# Tuning an antibody against a bacterial phosphatase

Our target was a bacterial low molecular weight phosphotyrosine protein phosphatase.

Target sequence: MNILFICSRNQWRSPTAEQIWRNHATWSVSSAGTSRNAKRRVTAEHIRWADIIFVMEQKHKSRLIADFTRLLDYKPIHVLEIPDEYQYMDPELILILKESVPDIVTLTI

Starting antibody Fv, numbered sequentially along each chain: VH: EVQLVQSGAEVKKPGSSVKVSCKASGYTFTEFFMHWVRQAPGQGLEWIGEIYPKQDSTKYNQKFKDRATLTVDKSTSTAYMELSSLRSEDTAVYYCARPDGPLVLSGFAVWGQGTLVTVSS VL: DIQMTQSPSSVSASVGDRVTITCKASQSVSKYRAWYQQKPGKSPKLLIYKANKLASGVPSRFSDSGSGTDFTLTISSLQPEDFATYFCQQMHYKPKTFGGGTKVEIK

Every structure and every shift in binding here came from computation, not measurement.

## 1. Light-chain p.Ser30Val + p.Lys94Arg

We began in the light chain, where Ser30 hydrogen-bonded to target Glu81, while Lys94 made a backbone hydrogen bond to target Glu85 and a salt bridge to Glu92.

The mutant ranked lower, so the starting design remained the incumbent. Its modelled pose was too uncertain to offer an explanation.

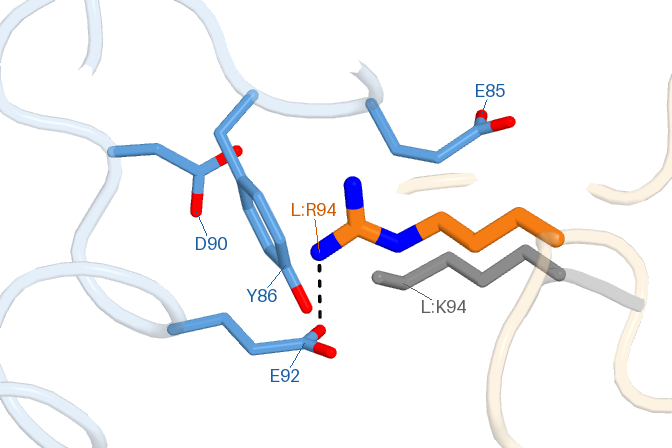
Light-chain p.Lys94Arg near target Glu85 and Glu92, with the old side chain gray, the new one orange and target residues blue. Here and below, any dashes link polar atoms that lie close in one sampled model; the text goes by what most predictions agree on, which may be fewer bonds.

## 2. Light-chain p.Ser30Phe + p.His92Tyr

Like Ser30, light-chain His92 addressed target Glu81, hydrogen-bonding to its backbone and resting against both it and Pro83.

Predicted affinity rose, and we kept both changes. Tyr92 preserved the histidine's contacts, while Phe30 lay against Glu81 without the serine's hydrogen bond. Larger rings may have covered this target loop better, though neither change could claim the credit alone.

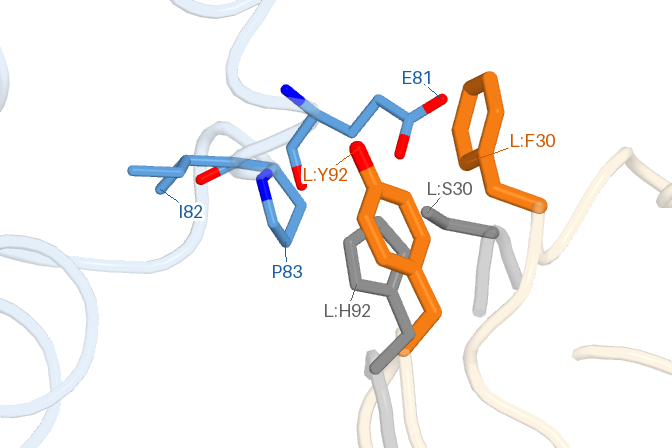
Light-chain p.Ser30Phe + p.His92Tyr beside target Glu81, Ile82 and Pro83.

## 3. Heavy-chain p.Val104Pro + light-chain p.Tyr93Arg

Heavy-chain Val104, in CDR-H3, sat against Glu92, Leu95 and Ile96 on a target helix. Light-chain Tyr93 touched target Pro83.

This pair was predicted to stabilize the complex and was carried forward. Both new residues retained those contacts, and light-chain Arg93 and Lys94 each gained a salt bridge to target Glu85. Positive charge plausibly suited that acidic loop, and proline may have stiffened CDR-H3.

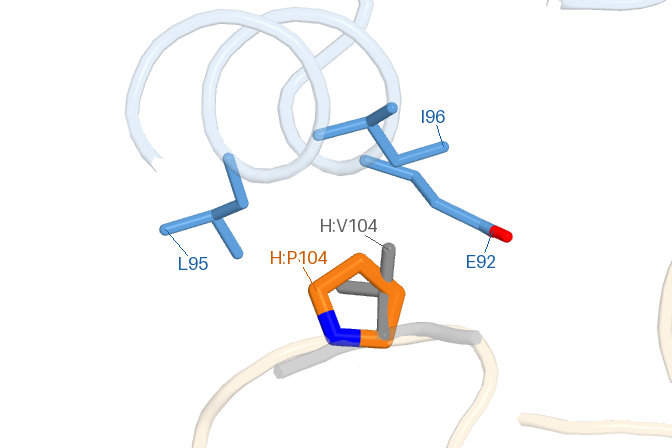
Heavy-chain p.Val104Pro with target Glu92, Leu95 and Ile96.

## 4. Heavy-chain p.Leu103Phe + light-chain p.Phe30Ala

Here one ring was added and another removed. Heavy-chain Leu103 had leaned on target Glu99, and light-chain Phe30 on target Glu81.

Predicted affinity hardly moved, and the incumbent stayed. Phe103 reached target Ile96 as well as Glu99, while Ala30 still touched Glu81. A gain and a loss may have cancelled, or neither change mattered much.

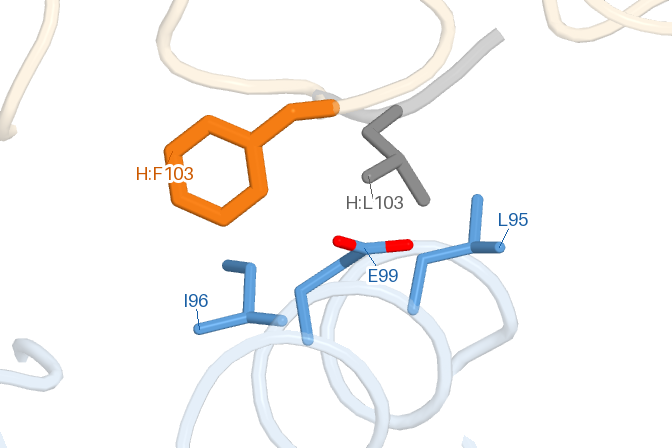
Heavy-chain p.Leu103Phe with target Leu95, Ile96 and Glu99.

## 5. Heavy-chain p.Leu103Tyr

What about tyrosine, on its own, in place of the leucine that touched target Glu99?

The mutant ranked higher and became the incumbent. Tyr103 spanned target Ile96 and Glu99, suggesting that a broad ring covered the helix better than leucine. This time the gain belonged to a single change.

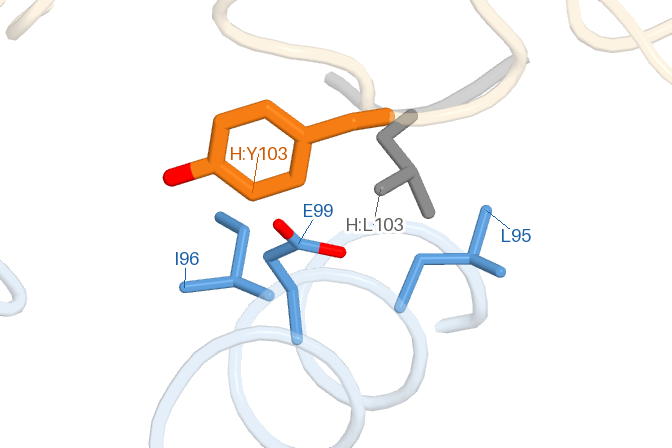
Heavy-chain p.Leu103Tyr with target Leu95, Ile96 and Glu99.

## 6. Light-chain p.Phe30Asn + p.Lys94Asn

Back in the light chain, Phe30 rested on target Glu81, and Lys94 paired with target Glu85 and Glu92.

Predicted affinity fell, and we kept neither change. Asn30 still met Glu81, and Asn94 held the backbone hydrogen bond to Glu85, but the salt bridges vanished. It was tempting to blame the lost charge, yet the missing ring or asparagine itself could equally have been responsible.

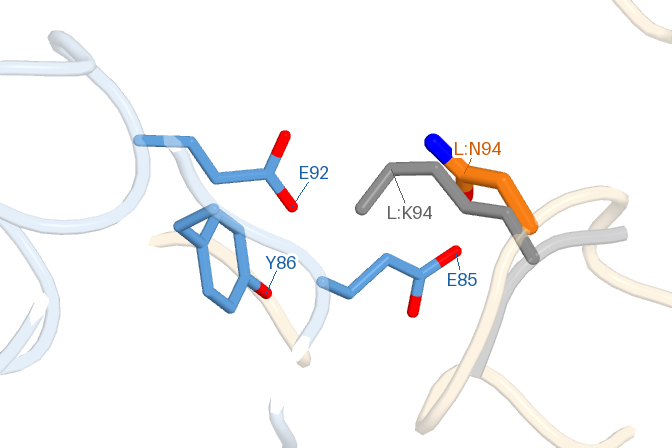
Light-chain p.Lys94Asn near target Glu85, Tyr86 and Glu92.

## 7. Heavy-chain p.Phe33Leu + p.Tyr103Arg

Both of these heavy-chain rings lay on the target helix, Phe33 against Glu92 and Leu95, and Tyr103 against Ile96 and Glu99.

The changes were predicted to destabilize the complex and were dropped. Leu33 only grazed Glu92, while Arg103 formed a salt bridge with Glu99 but left Ile96. The new charge pair apparently could not repay the lost nonpolar packing.

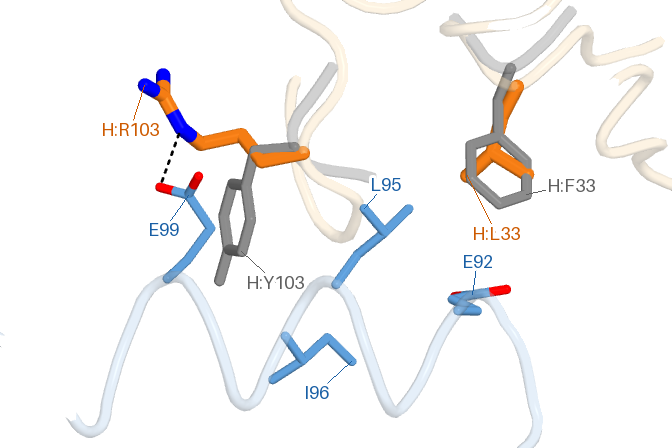
Heavy-chain p.Phe33Leu + p.Tyr103Arg with target Glu92, Leu95, Ile96 and Glu99.

## 8. Heavy-chain p.Glu50Pro + light-chain p.Tyr92Gly

Heavy-chain Glu50 sat close to target Glu92, negative against negative. Light-chain Tyr92 covered target Glu81 and Pro83.

This mutant ranked lower, leaving the incumbent in place. Pro50 made no lasting target contact, and Gly92 merely brushed Pro83 and Glu85. Light-chain Phe30 and Tyr32 gained contacts, but heavy-chain Lys59 and light-chain Lys94 each lost a salt bridge. Losing the ring, or forcing proline into the backbone, probably outweighed any relief from repulsion.

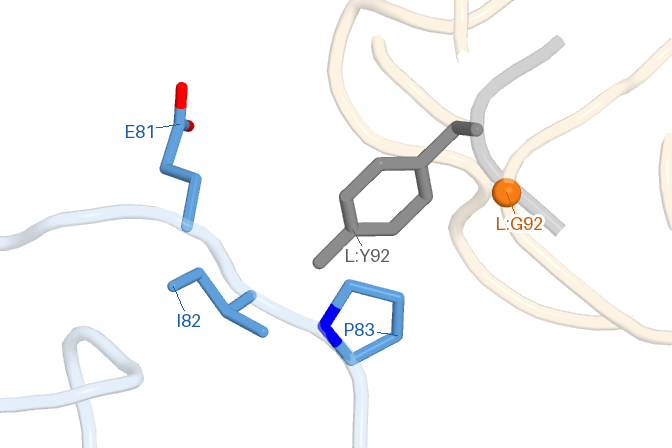
Light-chain p.Tyr92Gly beside target Glu81, Ile82 and Pro83.

## 9. Heavy-chain p.Leu105Arg

Heavy-chain Leu105 made a hydrophobic contact with target Ile96. How would a charged residue fare there?

Predicted affinity rose, giving us a new incumbent. Arg105 kept the Ile96 contact and hydrogen-bonded to the backbone of target Glu81. In the light chain, Lys94 gained a hydrogen bond to target Tyr86, while Arg93 lost its packing against Glu85. Arginine seemed to do two jobs, its stem standing in for leucine and its tip reaching the loop.

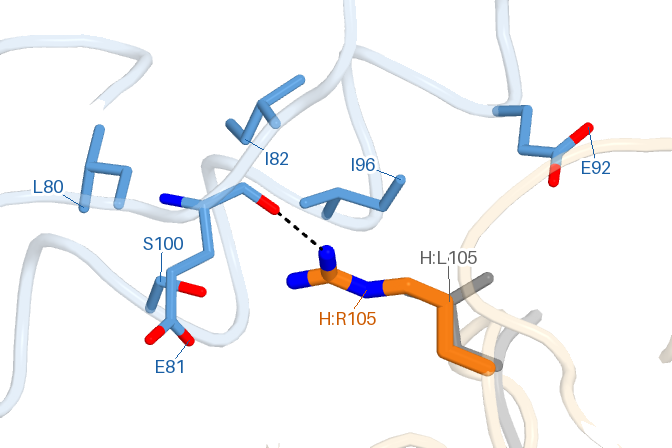
Heavy-chain p.Leu105Arg among target Leu80, Glu81, Ile96 and Ser100.

## 10. Light-chain p.Phe30Asn + p.Tyr92Thr

Small polar residues now replaced two light-chain rings, Phe30 on target Glu81 and Tyr92 on Glu81 and Pro83.

The pair ranked lower and was set aside. Thr92 scarcely reached the loop, although Asn30 hydrogen-bonded to Glu81, heavy-chain Arg105 added hydrogen bonds to target Leu80 and Ser100, and light-chain Arg93 paired with target Glu57. Aromatic coverage seemed to matter more than these polar additions.

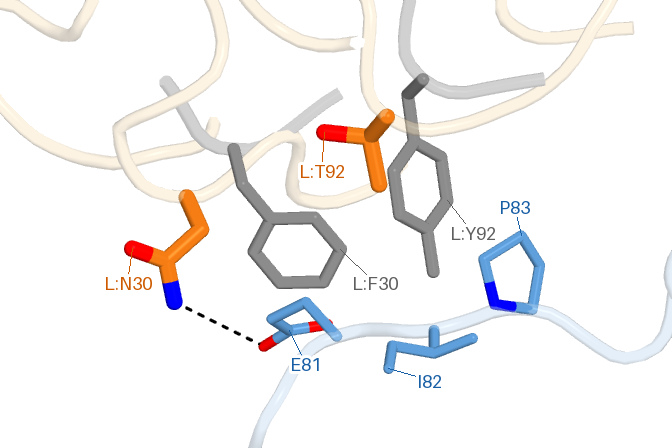
Light-chain p.Phe30Asn + p.Tyr92Thr beside target Glu81, Ile82 and Pro83.

## 11. Light-chain p.Lys94Ser

By now light-chain Lys94 had salt bridges to target Glu85 and Glu92, a hydrogen bond to Tyr86 and its backbone bond to Glu85.

With serine, predicted affinity was essentially unchanged, and the incumbent kept its lysine. Only the backbone bond survived. Perhaps the salt bridges earned little more than the cost of shedding water, which also made lost charge a poor explanation for mutant 6.

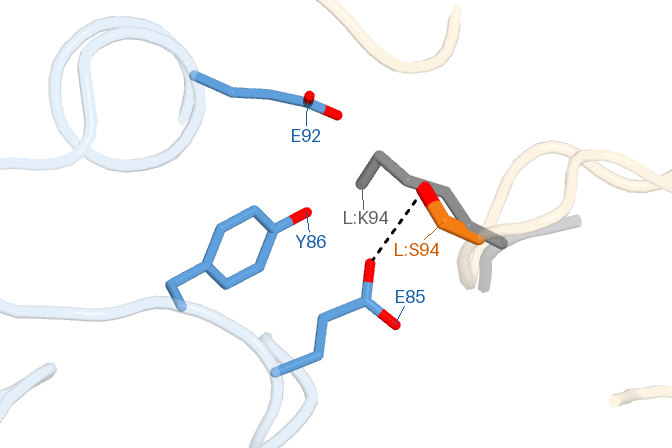
Light-chain p.Lys94Ser near target Glu85, Tyr86 and Glu92.

## 12. Heavy-chain p.Pro104Arg + p.Arg105Ser

This pair shifted the arginine back one position. Heavy-chain Pro104 had touched target Glu92, Leu95 and Ile96, while Arg105 linked Ile96 and the Glu81 backbone.

Predicted affinity fell, so the incumbent stood. Arg104 bonded to the backbone of target Leu80 and Glu81 and kept Ile96, but abandoned Glu92 and Leu95. Ser105 hydrogen-bonded to target Glu99, which lost its salt bridge with light-chain Lys50. Reaching the loop probably came at the expense of covering the helix.

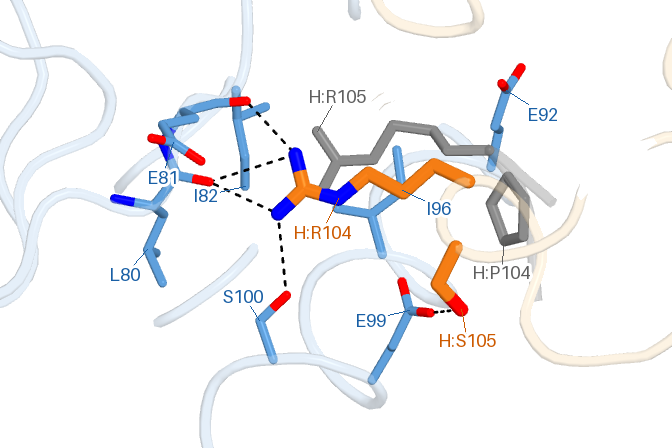
Heavy-chain p.Pro104Arg + p.Arg105Ser among target Leu80, Glu81, Ile96 and Glu99.

## 13. Heavy-chain p.Tyr52Gly + p.Tyr103Phe

Heavy-chain Tyr52 lay over target Pro91 and Leu95. In this incumbent, heavy-chain Tyr103 rested on Leu95 and Glu99.

The mutant ranked lower and went no further. Phe103 preserved the tyrosine's contacts, whereas Gly52 had no stable hold on the target. That made the missing ring at 52 the likelier cause, although the hydroxyl at 103 was never tested separately.

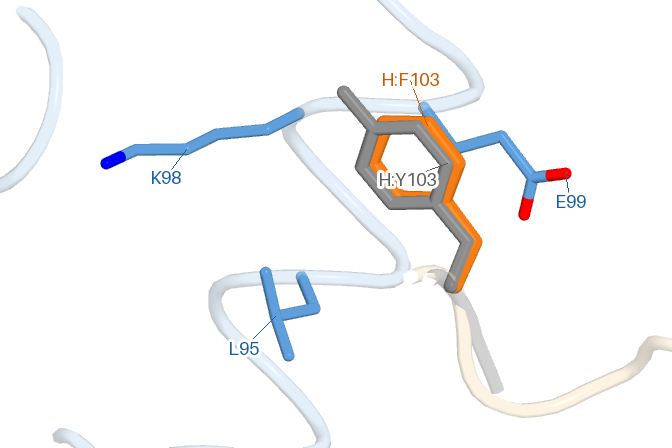
Heavy-chain p.Tyr103Phe with target Leu95, Lys98 and Glu99.

## 14. Heavy-chain p.Arg105Tyr + light-chain p.Phe30Ala

Both outgoing residues met target Glu81, light-chain Phe30 by packing and heavy-chain Arg105 by hydrogen bonding. The arginine also touched target Ile96.

These changes were predicted to destabilize the complex, and neither was retained. Tyr105 kept Ile96 and Ala30 kept Glu81, but the hydrogen bond disappeared, as did the salt bridge from light-chain Lys50 to target Glu99. Tyrosine probably could not replace arginine's polar reach, and the smaller alanine may have contributed.

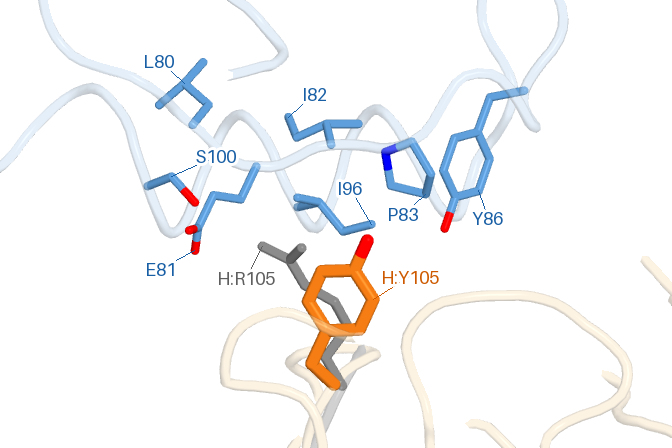
Heavy-chain p.Arg105Tyr among target Glu81, Tyr86, Ile96 and Ser100.

## 15. Heavy-chain p.Pro104Ile + light-chain p.Lys94Asn

Recall that heavy-chain Pro104 sat on target Glu92, Leu95 and Ile96, while light-chain Lys94 engaged Glu85, Tyr86 and Glu92.

Predicted affinity fell, and the incumbent remained. Ile104 and its neighbour Tyr103 both lost Leu95, and Asn94 retained only the backbone bond to Glu85. Since serine had shown the lysine to be dispensable, suspicion fell on the loss of proline, though a penalty specific to asparagine remained possible.

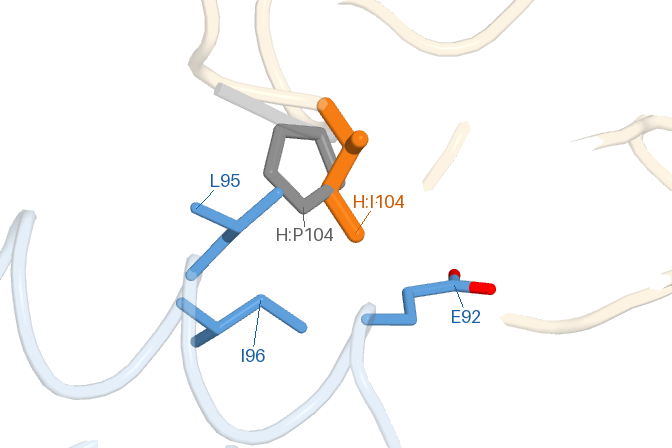
Heavy-chain p.Pro104Ile with target Glu92, Leu95 and Ile96.

## What the predictions favored

The best design overall was mutant 9, which ranked far higher than the start and had a confidently predicted interface. It carried heavy-chain p.Leu103Tyr + p.Val104Pro + p.Leu105Arg and light-chain p.Ser30Phe + p.His92Tyr + p.Tyr93Arg.

Final sequence: VH: EVQLVQSGAEVKKPGSSVKVSCKASGYTFTEFFMHWVRQAPGQGLEWIGEIYPKQDSTKYNQKFKDRATLTVDKSTSTAYMELSSLRSEDTAVYYCARPDGPYPRSGFAVWGQGTLVTVSS VL: DIQMTQSPSSVSASVGDRVTITCKASQSVFKYRAWYQQKPGKSPKLLIYKANKLASGVPSRFSDSGSGTDFTLTISSLQPEDFATYFCQQMYRKPKTFGGGTKVEIK

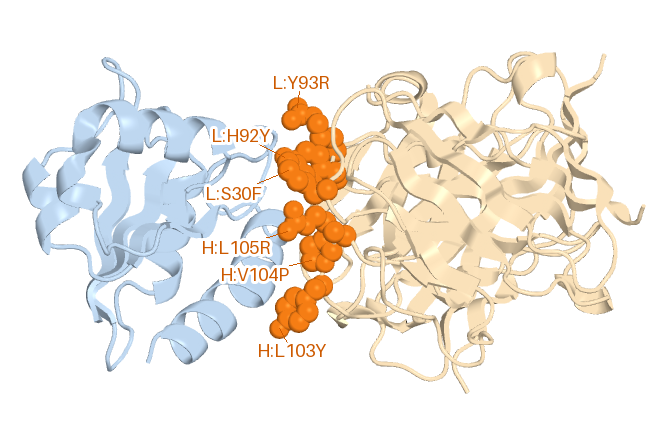
The whole final complex, with the target pale blue, the binder pale orange and side chains that differ from the start as orange spheres.

So what did this target want? On its helix, around Pro91, Leu95 and Ile96, the predictions favored heavy-chain rings: aromatics at 33, 52 and 103, and proline at 104. At heavy-chain 105 they favored arginine, which joined helix packing to a hydrogen bond with the target loop.

Along that loop, from Glu81 to Glu85, they favored light-chain aromatics at 30 and 92 and arginine at 93, though each was tested only in combination. Heavy-chain Lys59 and light-chain Lys50 and Lys96 met the surrounding acidic residues, while light-chain 94 tolerated serine with its backbone bond intact.

Above all, the predictions argued against shrinking those rings or trading close packing for extra hydrogen bonds and salt bridges. New polar contacts accompanied gains only when the packing was largely preserved.